# Designing a minibinder against a bacterial DUF5655 domain-containing protein

Target sequence: MSDSNATQTRLEIISDRTKDAHARIQQDFQSINPVVGLNRRMRNVGFPVDTITIDCLQTRRRIIILLNDETPETVQYQFAFKDKDPSSEFKTIQFNELTEQMLYDWIVSYFSSDKN

Starting binder sequence: HKMSFKEFLKKVLKKYLYGDLPPPKFIKEAEEYSDEEEKLIKKLKKKLKKLEPDAKAIEVYLNKKGTFWAIIYYEDENGKIDPEIRIYSLNALQ

Predicted complex (target, then binder):
Amino acid sequence: MSDSNATQTRLEIISDRTKDAHARIQQDFQSINPVVGLNRRMRNVGFPVDTITIDCLQTRRRIIILLNDETPETVQYQFAFKDKDPSSEFKTIQFNELTEQMLYDWIVSYFSSDKN
Amino acid sequence: HKMSFKEFLKKVLKKYLYGDLPPPKFIKEAEEYSDEEEKLIKKLKKKLKKLEPDAKAIEVYLNKKGTFWAIIYYEDENGKIDPEIRIYSLNALQ
């Protein structure tokens, strides 16, 4: 059993939650195959934001998650498409509300929509 | 002497993706792969080349827990290399 003395960044915390949801999805569904993407490219143009994307390769659907340094207690998200510009409207929830179970539920509901 | 492509990728990740932060623990790579693991890595890399025709480079790693980590390199309008880290399961090969 490990001591919890390591400080985790918010990107690492959400990535771990997403990985755990991803693992459960693989056990529970044969046909859902999410792909998690992580980047910090917005920082290159002056925005203090990390990005997590969760993609369905088959349907081209994308869940976008933004971690803004200026509002560390919250997470912004949007259900979008990989090949389209995201809309300007992002929803906001508390960082601690974005649990592994919520990510699991998002993946199941959004990526189980049919095809193309 | 040229820097290995793996060493170049690690520098690009540190510079552009994680700056002053330690890399996430899931980026760690296996030092050696079995023949079966090499086949899985090659299979995913081939699939990714078809899905990402605009990628400048693609690297794939398999960790000891059976998760694939892919690093997809894009070139921006100024010629700067922009990496993206992606996480895949074994089912990605289906």
């Amino acid at each position: 059993m490990s001591d919890s003395n390591a400080t985790q960044t918010r990107l690492e915390i959400i990535s771990d939650r997403t990985k755990d949801a991803h693992a459960r999805i693989q056990q529970d569904f044969q046909s859902i195959n999410p792909v998690v993407g992580l980047n910090r490219r917005m920082r290159n143009v002056g925005f203090p934001v990390d990005t997590i994307t969760i993609d369905c390769l088959q349907t081209r659907r994308r869940i976008i998650i933004l971690l803004n340094d200026e509002t560390p207690e919250t997470v912004q998200y949007q259900f979008a498409f990989k090949d389209k510009d995201p809309s300007s409207e992002f929803k906001t929830i508390q960082f601690n509300e974005l649990t592994e179970q919520m990510l699991y539920d998002w993946i199941v509901s959004y990526f189980s929509s049919d095809k193309n | 002497h040229k820097m290995s492509f793996k060493e170049f990728l690690k520098k690009v990740l540190k510079k552009y993706l994680y700056g002053d932060l330690p890399p996430p623990k899931f980026i760690k790579e296996a030092e050696e792969y079995s023949d079966e693991e090499e086949k899985l890595i090659k299979k995913l890399k081939k699939k990714l080349k078809k899905l990402e025709p605009d990628a400048k480079a693609i690297e794939v790693y398999l960790n000891k827990k059976g998760t694939f980590w892919a690093i997809i390199y894009y070139e921006d309008e100024n010629g700067k290399i922009d990496p993206e880290i992606r996480i895949y399961s074994l089912n990605a090969l289906q």

None of these binders has been made or assayed, and all structures and effects on binding are predictions.

## Tyr16→Trp, Leu51→Gln and Ile85→Ser

These replacements lie in a binder loop, the second helix and the third strand. The starting design, our first incumbent, has no reliable pose, so the old residues have no assignable partners. With all three, predicted binding suffers. The variant also lacks a pose, leaving the cause unclear, and is discarded.

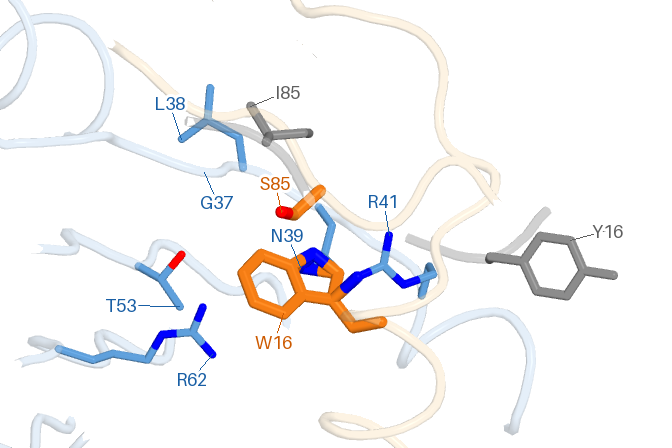
Tyr16→Trp and Ile85→Ser with target Leu38, Asn39 and Arg41, showing old side chains in gray, new ones in orange and target residues in blue. Only one of the repeated predictions is pictured each time, with dashes for its possible hydrogen bonds; the description keeps to bonds found in a majority of the models.

## Arg86→Ala and Ala92→His

Binder Arg86, on the third strand, and Ala92, in a loop, likewise have no known partners. The computed outcome is a loss of binding. No dependable interface emerges to explain it, and the incumbent stays.

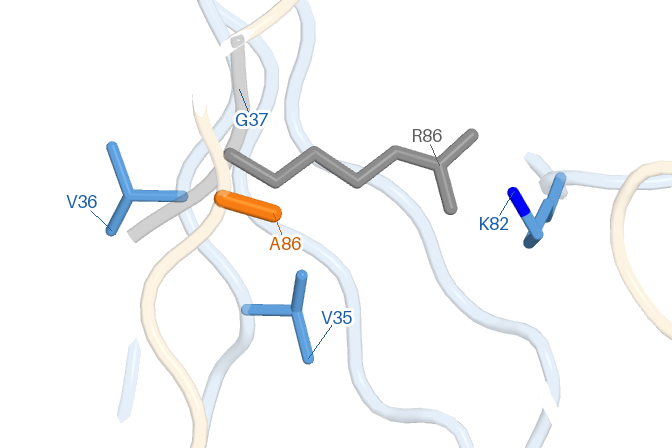
Arg86→Ala with target Val35, Val36, Gly37 and Lys82.

## Phe26→Met, Leu51→Tyr and Glu84→Tyr

These binder positions, in a loop, the second helix and the third strand, have no established contacts. Modelled with the target, the variant is seemingly a weaker binder. Its placement remains uncertain, and it is set aside.

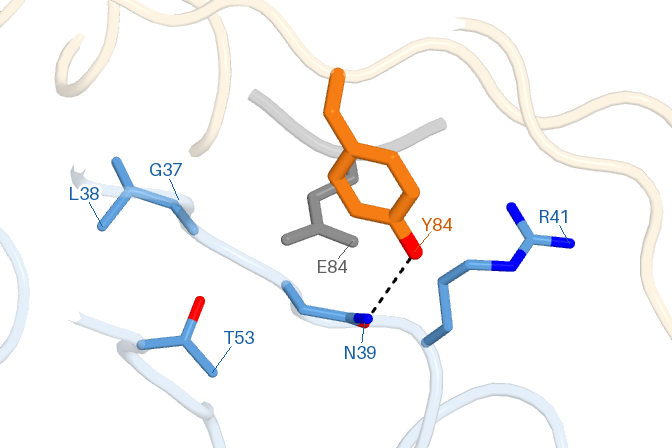
Glu84→Tyr with target Leu38, Asn39 and Arg41.

## Glu84→Asp

This replacement shortens an acidic side chain, still without a known partner, on the binder's third strand. Were the binder to take it on, the predicted result would be no real change in binding. The pose stays unresolved, and Glu84 is retained.

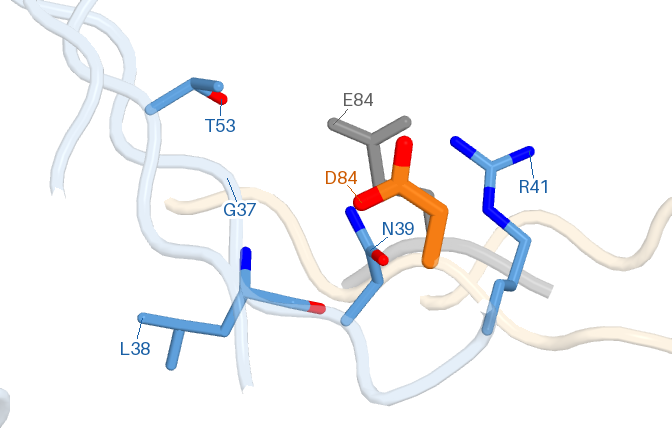
Glu84→Asp with target Leu38, Asn39 and Arg41.

## Lys25→Tyr and Lys80→Phe

Two binder loop lysines with no assigned contacts become aromatic. Predicted binding suffers. Again there is no trustworthy complex to interpret, and both replacements are dropped.

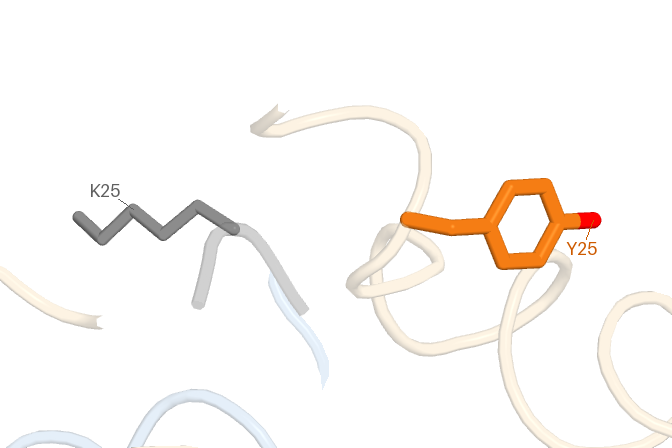
Lys25→Tyr, with no target residue near enough to draw.

## Ile85→Val and Ile87→Leu

Both isoleucines sit on the binder's third strand, without defined partners. The outcome is a predicted gain in binding, and the variant becomes the incumbent.

A credible pose appears. Binder Val85 rests against target Leu38, and binder Leu87 against target Lys19 and His22. Their backbones hydrogen-bond to target Leu38 and Val36, respectively, pairing strand with strand. The new nonpolar shapes may let the backbones meet, though neither replacement can be credited alone.

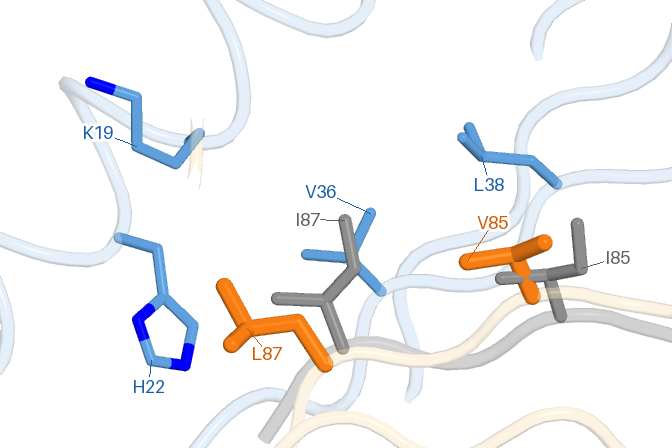
Ile85→Val and Ile87→Leu with target Lys19, His22, Val36 and Leu38.

## Leu9→His, Tyr18→His and Glu84→Trp

Binder Leu9, in the first helix, has no lasting target contact. Loop residue Tyr18 leans on target Arg40, while Glu84 touches target Asn39 and forms a salt bridge with Arg41. The modelled variant is seemingly a weaker binder and is rejected. Its pose becomes unreliable, perhaps partly because tryptophan cannot replace the charge pairing.

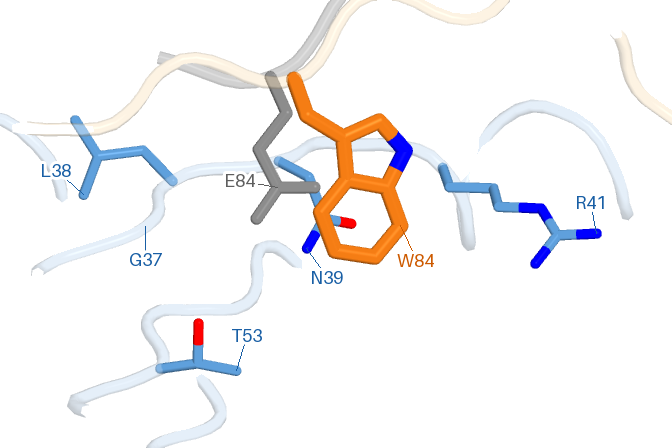
Glu84→Trp with target Leu38, Asn39 and Arg41.

## Arg86→Phe and Tyr88→Ile

On the pairing strand, binder Arg86 lies near the like-charged target Lys82, and binder Tyr88 covers target Val35. Were the binder to take on both replacements, the result would be a large predicted loss of binding. The pose disappears, suggesting that any relief of repulsion is outweighed by disturbed strand packing. The incumbent stands.

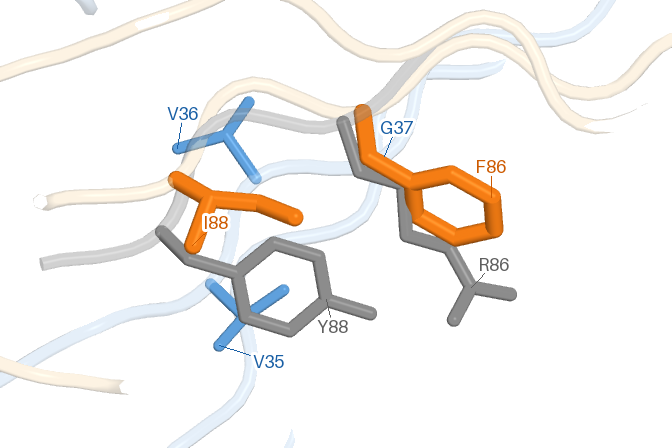
Arg86→Phe and Tyr88→Ile with target Val35, Val36 and Gly37.

## Asp82→Glu and Asn91→Asp

In the binder's loops, Asp82 lies against target Arg41 in a salt bridge, and Asn91 grazes target Asn33. With this pair, predicted binding suffers, and the variant is discarded. No firm pose survives. The longer acid may misalign the bridge, or a negative charge may be unwelcome at position 91.

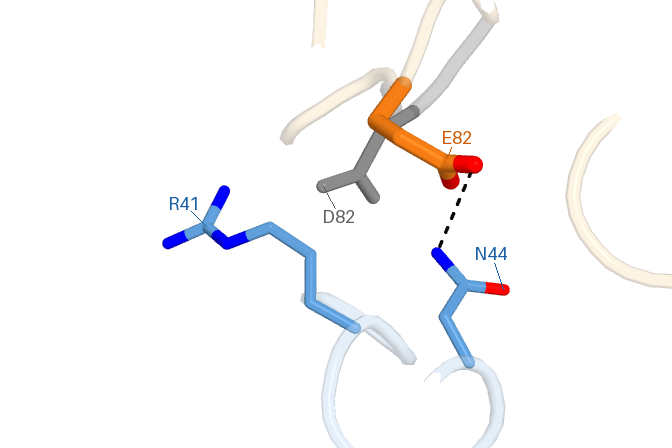
Asp82→Glu with target Arg41 and Asn44.

## Leu13→Glu and Val85→Glu

Binder Leu13, in the first helix, has no persistent target partner, whereas Val85 meets target Leu38 through both backbone and side chain. The computed outcome is a large loss of binding, so the incumbent remains. The pose is lost, plausibly because a charge beside Leu38 is costly, although Glu13 could also disturb the binder's fold.

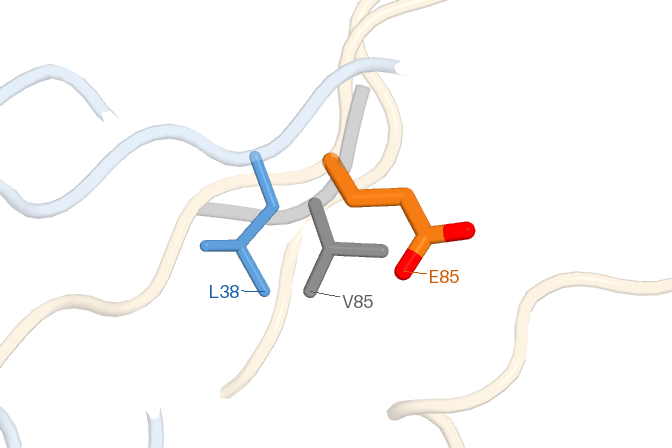
Val85→Glu with target Leu38.

## Asn91→Arg

Binder loop residue Asn91 only brushes target Asn33. Modelled in complex, the arginine variant is seemingly a stronger binder, and it becomes the incumbent.

Arg91 hydrogen-bonds to the backbone of target Gln26 and Phe29 and to Asn33, and lies along Gln26, Gln30 and Asn33. Its reach and multiple hydrogen-bond donors probably suit this junction of helix and loop better than a short side chain does.

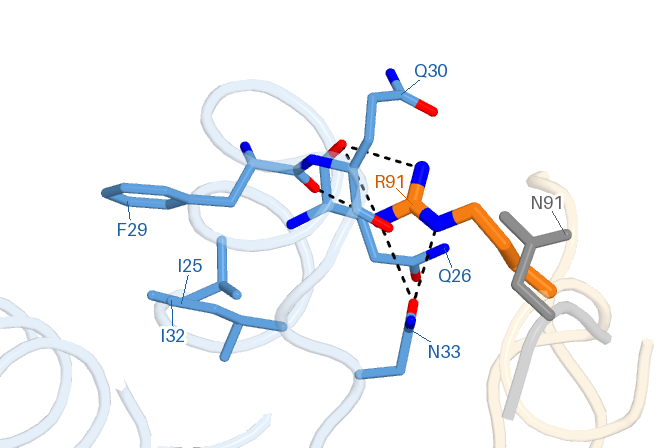
Asn91→Arg with target Gln26, Phe29, Gln30 and Asn33.

## Lys15→Gly and Phe26→Trp

Neither binder loop residue holds a steady contact with the target. Were the binder to take on both replacements, predicted binding would improve, so both are carried forward.

The pose shifts. Binder Trp26 settles against target Leu11, Glu12, Ser15 and Leu38, while Gly15 skims target Arg41. Binder Phe5 gains target Met42, Phe47 and Val49, and binder Glu84 leaves target Asn39. The larger ring and more flexible loop may together allow broader nonpolar burial.

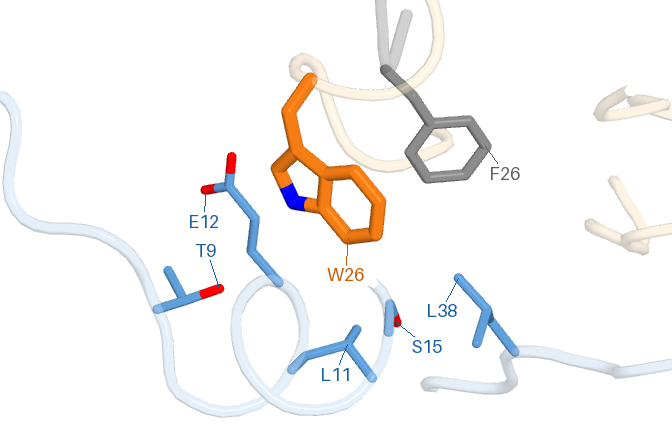
Phe26→Trp with target Leu11, Glu12, Ser15 and Leu38.

## Phe8→Lys and Val12→Ala

In the binder's first helix, Phe8 nestles among target Met42, Val45 and Phe47, and Val12 touches target Arg41 and Met42. On these replacements, predicted binding suffers, and the incumbent stays. Neither new residue keeps a steady contact, and the shifted pose pulls binder Phe5 from target Met42, Phe47 and Val49. The helix probably needs a nonpolar face here.

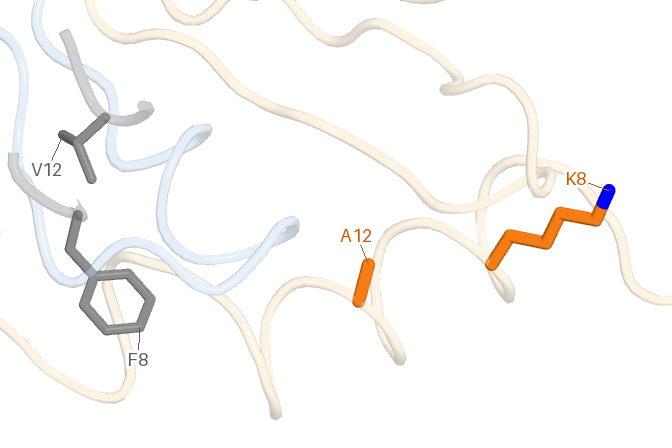
Phe8→Lys and Val12→Ala, with no target residue near enough to draw.

## Phe5→Thr and Arg91→Leu

Binder Phe5, in the first helix, contacts target Met42, Phe47, Val49 and Leu66, while Arg91 bonds to target Gln26, Phe29 and Asn33. The outcome is a large predicted loss of binding, and the variant is rejected. No reliable pose remains. Threonine lacks the ring's bulk and leucine lacks side-chain donors, so two anchors probably fail together.

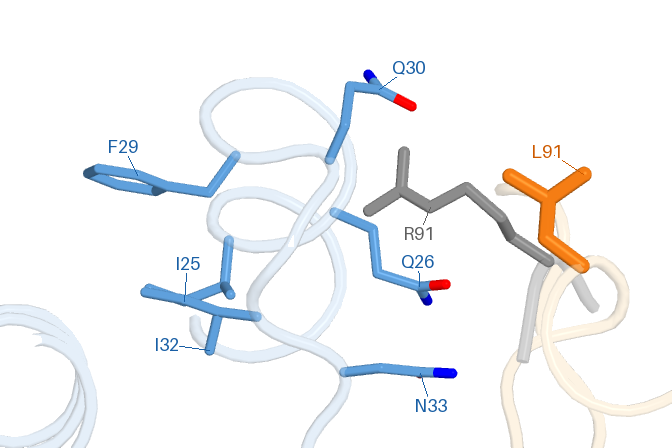
Arg91→Leu with target Gln26, Phe29, Gln30 and Asn33.

## Leu17→Ile and Leu21→Glu

In a binder loop, Leu17 grazes target Arg41, and Leu21 rests on target Arg40 and Asn44. The modelled variant is seemingly no different as a binder and is not adopted. Ile17 reaches target Val45 and Glu21 forms a salt bridge with target Arg40, but binder Tyr18 loses target Asn44 and Val45. Gains and losses may cancel.

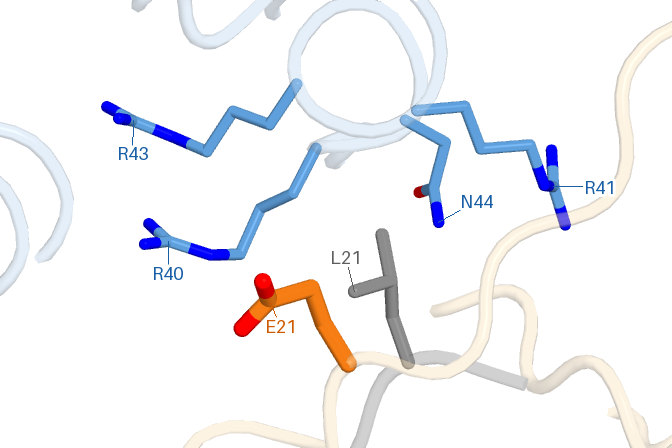
Leu21→Glu with target Arg40, Arg41, Arg43 and Asn44.

## Leu87→His

Binder Leu87, on the pairing strand, fits against target Lys19, His22 and Val36. Were the binder to take on histidine, the result would be a large predicted loss of binding, so leucine stays.

His87 keeps the backbone bond to target Val36, but its side chain retains only Lys19. The pose shifts, and binder Phe5 loses target Met42, Phe47 and Val49. A flat, polar ring apparently fills this site poorly, and strand pairing does not compensate.

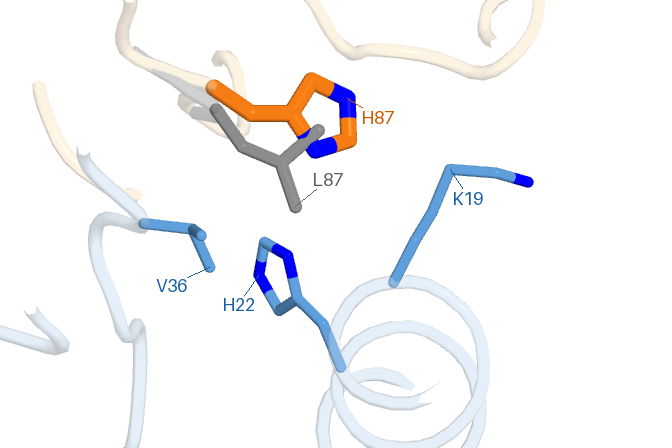
Leu87→His with target Lys19, His22 and Val36.

## Trp26→Phe and Arg91→Asn

These replacements restore two original binder loop residues. Trp26 covers target Leu11, Glu12, Ser15 and Leu38, and Arg91 bonds to target Gln26, Phe29 and Asn33. Predicted binding suffers greatly, and the incumbent holds. The pose is lost although Gly15 remains, suggesting that the glycine cannot sustain the interface without the larger side chains.

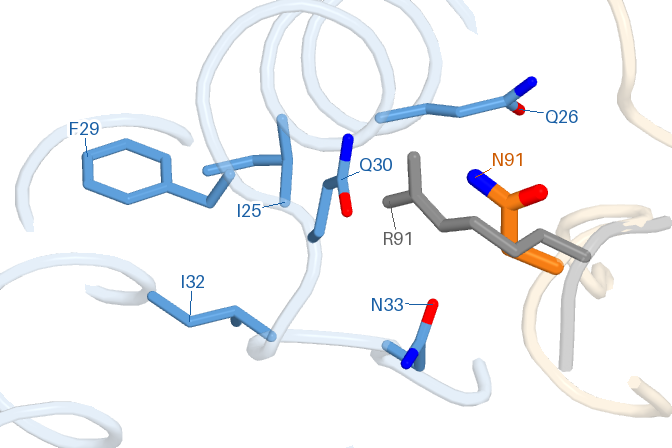
Arg91→Asn with target Gln26, Phe29, Gln30 and Asn33.

## Lys6→Leu, Val12→Ala and Glu84→Asp

In the binder's first helix, Lys6 touches target Ser88, and Val12 touches target Arg41 and Met42. Binder Glu84 forms a salt bridge with target Arg41. The computed outcome is a gain in binding, making this variant the incumbent.

Leu6 spreads across target Pro86, Ser87 and Ser88, and binder Leu9 also gains Pro86. Ala12 retains target Met42 and adds a backbone hydrogen bond to target Asn39, while Asp84 preserves the bridge. Binder Leu17 takes over target Asn44 and Val45 from Tyr18. Broader helix packing may explain the gain. Alanine's acceptability here also points to Phe8→Lys as the likelier cause of the earlier loss.

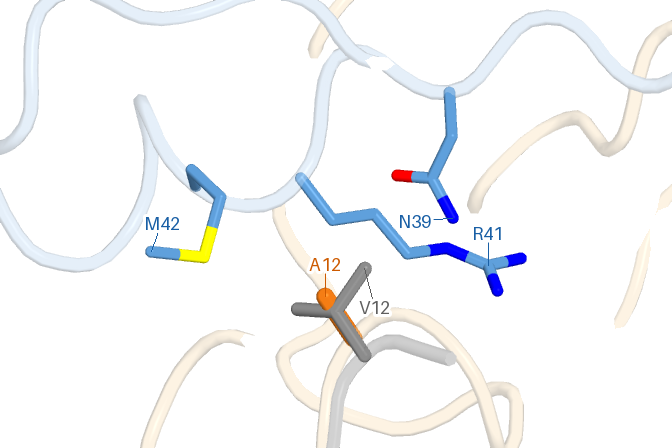
Val12→Ala with target Asn39, Arg41 and Met42.

## Leu17→Ile and Thr67→Ser

Binder Leu17 touches target Val45 and makes a backbone hydrogen bond with Asn44. Thr67, on the binder's second strand, abuts target His22. Modelled with the target, the variant is seemingly a stronger binder and replaces the incumbent.

Ile17 lies against target Arg41 and Val45, while Ser67 only skims target His22 and Gln26. Binder Ser89 gains a hydrogen bond to His22, and Ala12 a backbone bond to Arg41, though some other packing is lost. Since Ile17 brought no net gain alongside Glu21, the smaller serine or the altered surroundings may matter.

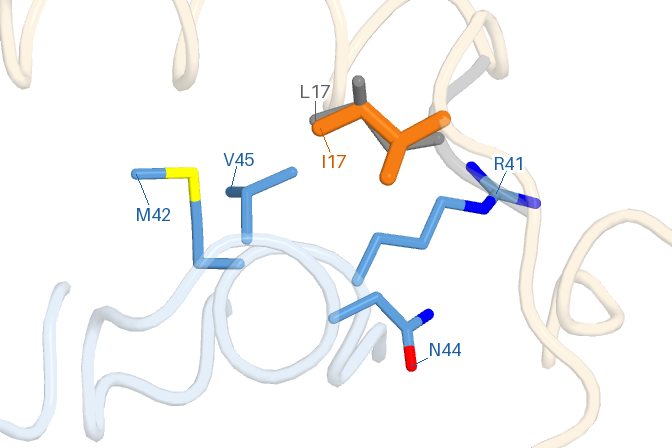
Leu17→Ile with target Arg41, Met42, Asn44 and Val45.

## The resulting design

This last variant is the best overall, with a confidently modelled interface and far better predicted binding than the start.

Final binder sequence: HKMSFLEFLKKALKGYIYGDLPPPKWIKEAEEYSDEEEKLIKKLKKKLKKLEPDAKAIEVYLNKKGSFWAIIYYEDENGKIDPDVRLYSLRALQ

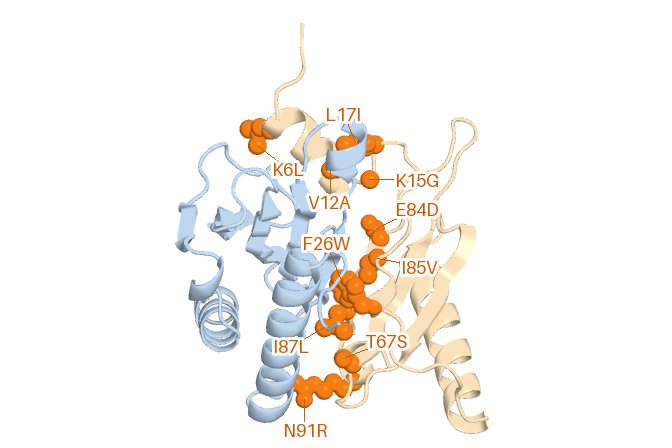
The final complex, with the target in pale blue, the binder in pale orange and side chains that differ from the start as orange spheres.

## What this target wants from a binder

The predictions favor a strand paired with target Val36 and Leu38, carrying nonpolar side chains such as Val85 and Leu87. They also favor a hydrophobic helix face, with binder Phe5, Phe8 and Leu9 on the target patch around Met42, Phe47 and Leu66, and Leu6 beside target Pro86.

Around this core, the models prefer a long hydrogen-bond donor at binder position 91 for target Gln26, Phe29 and Asn33, a broad aromatic at 26 for target Leu11 and Leu38, and acids at 82 and 84 near target Arg41.

They disfavor histidine at binder position 87. On the less certain evidence of combined replacements, they also argue against charges at 8 or 85, a small polar residue at 5, and giving up Trp26 or Arg91.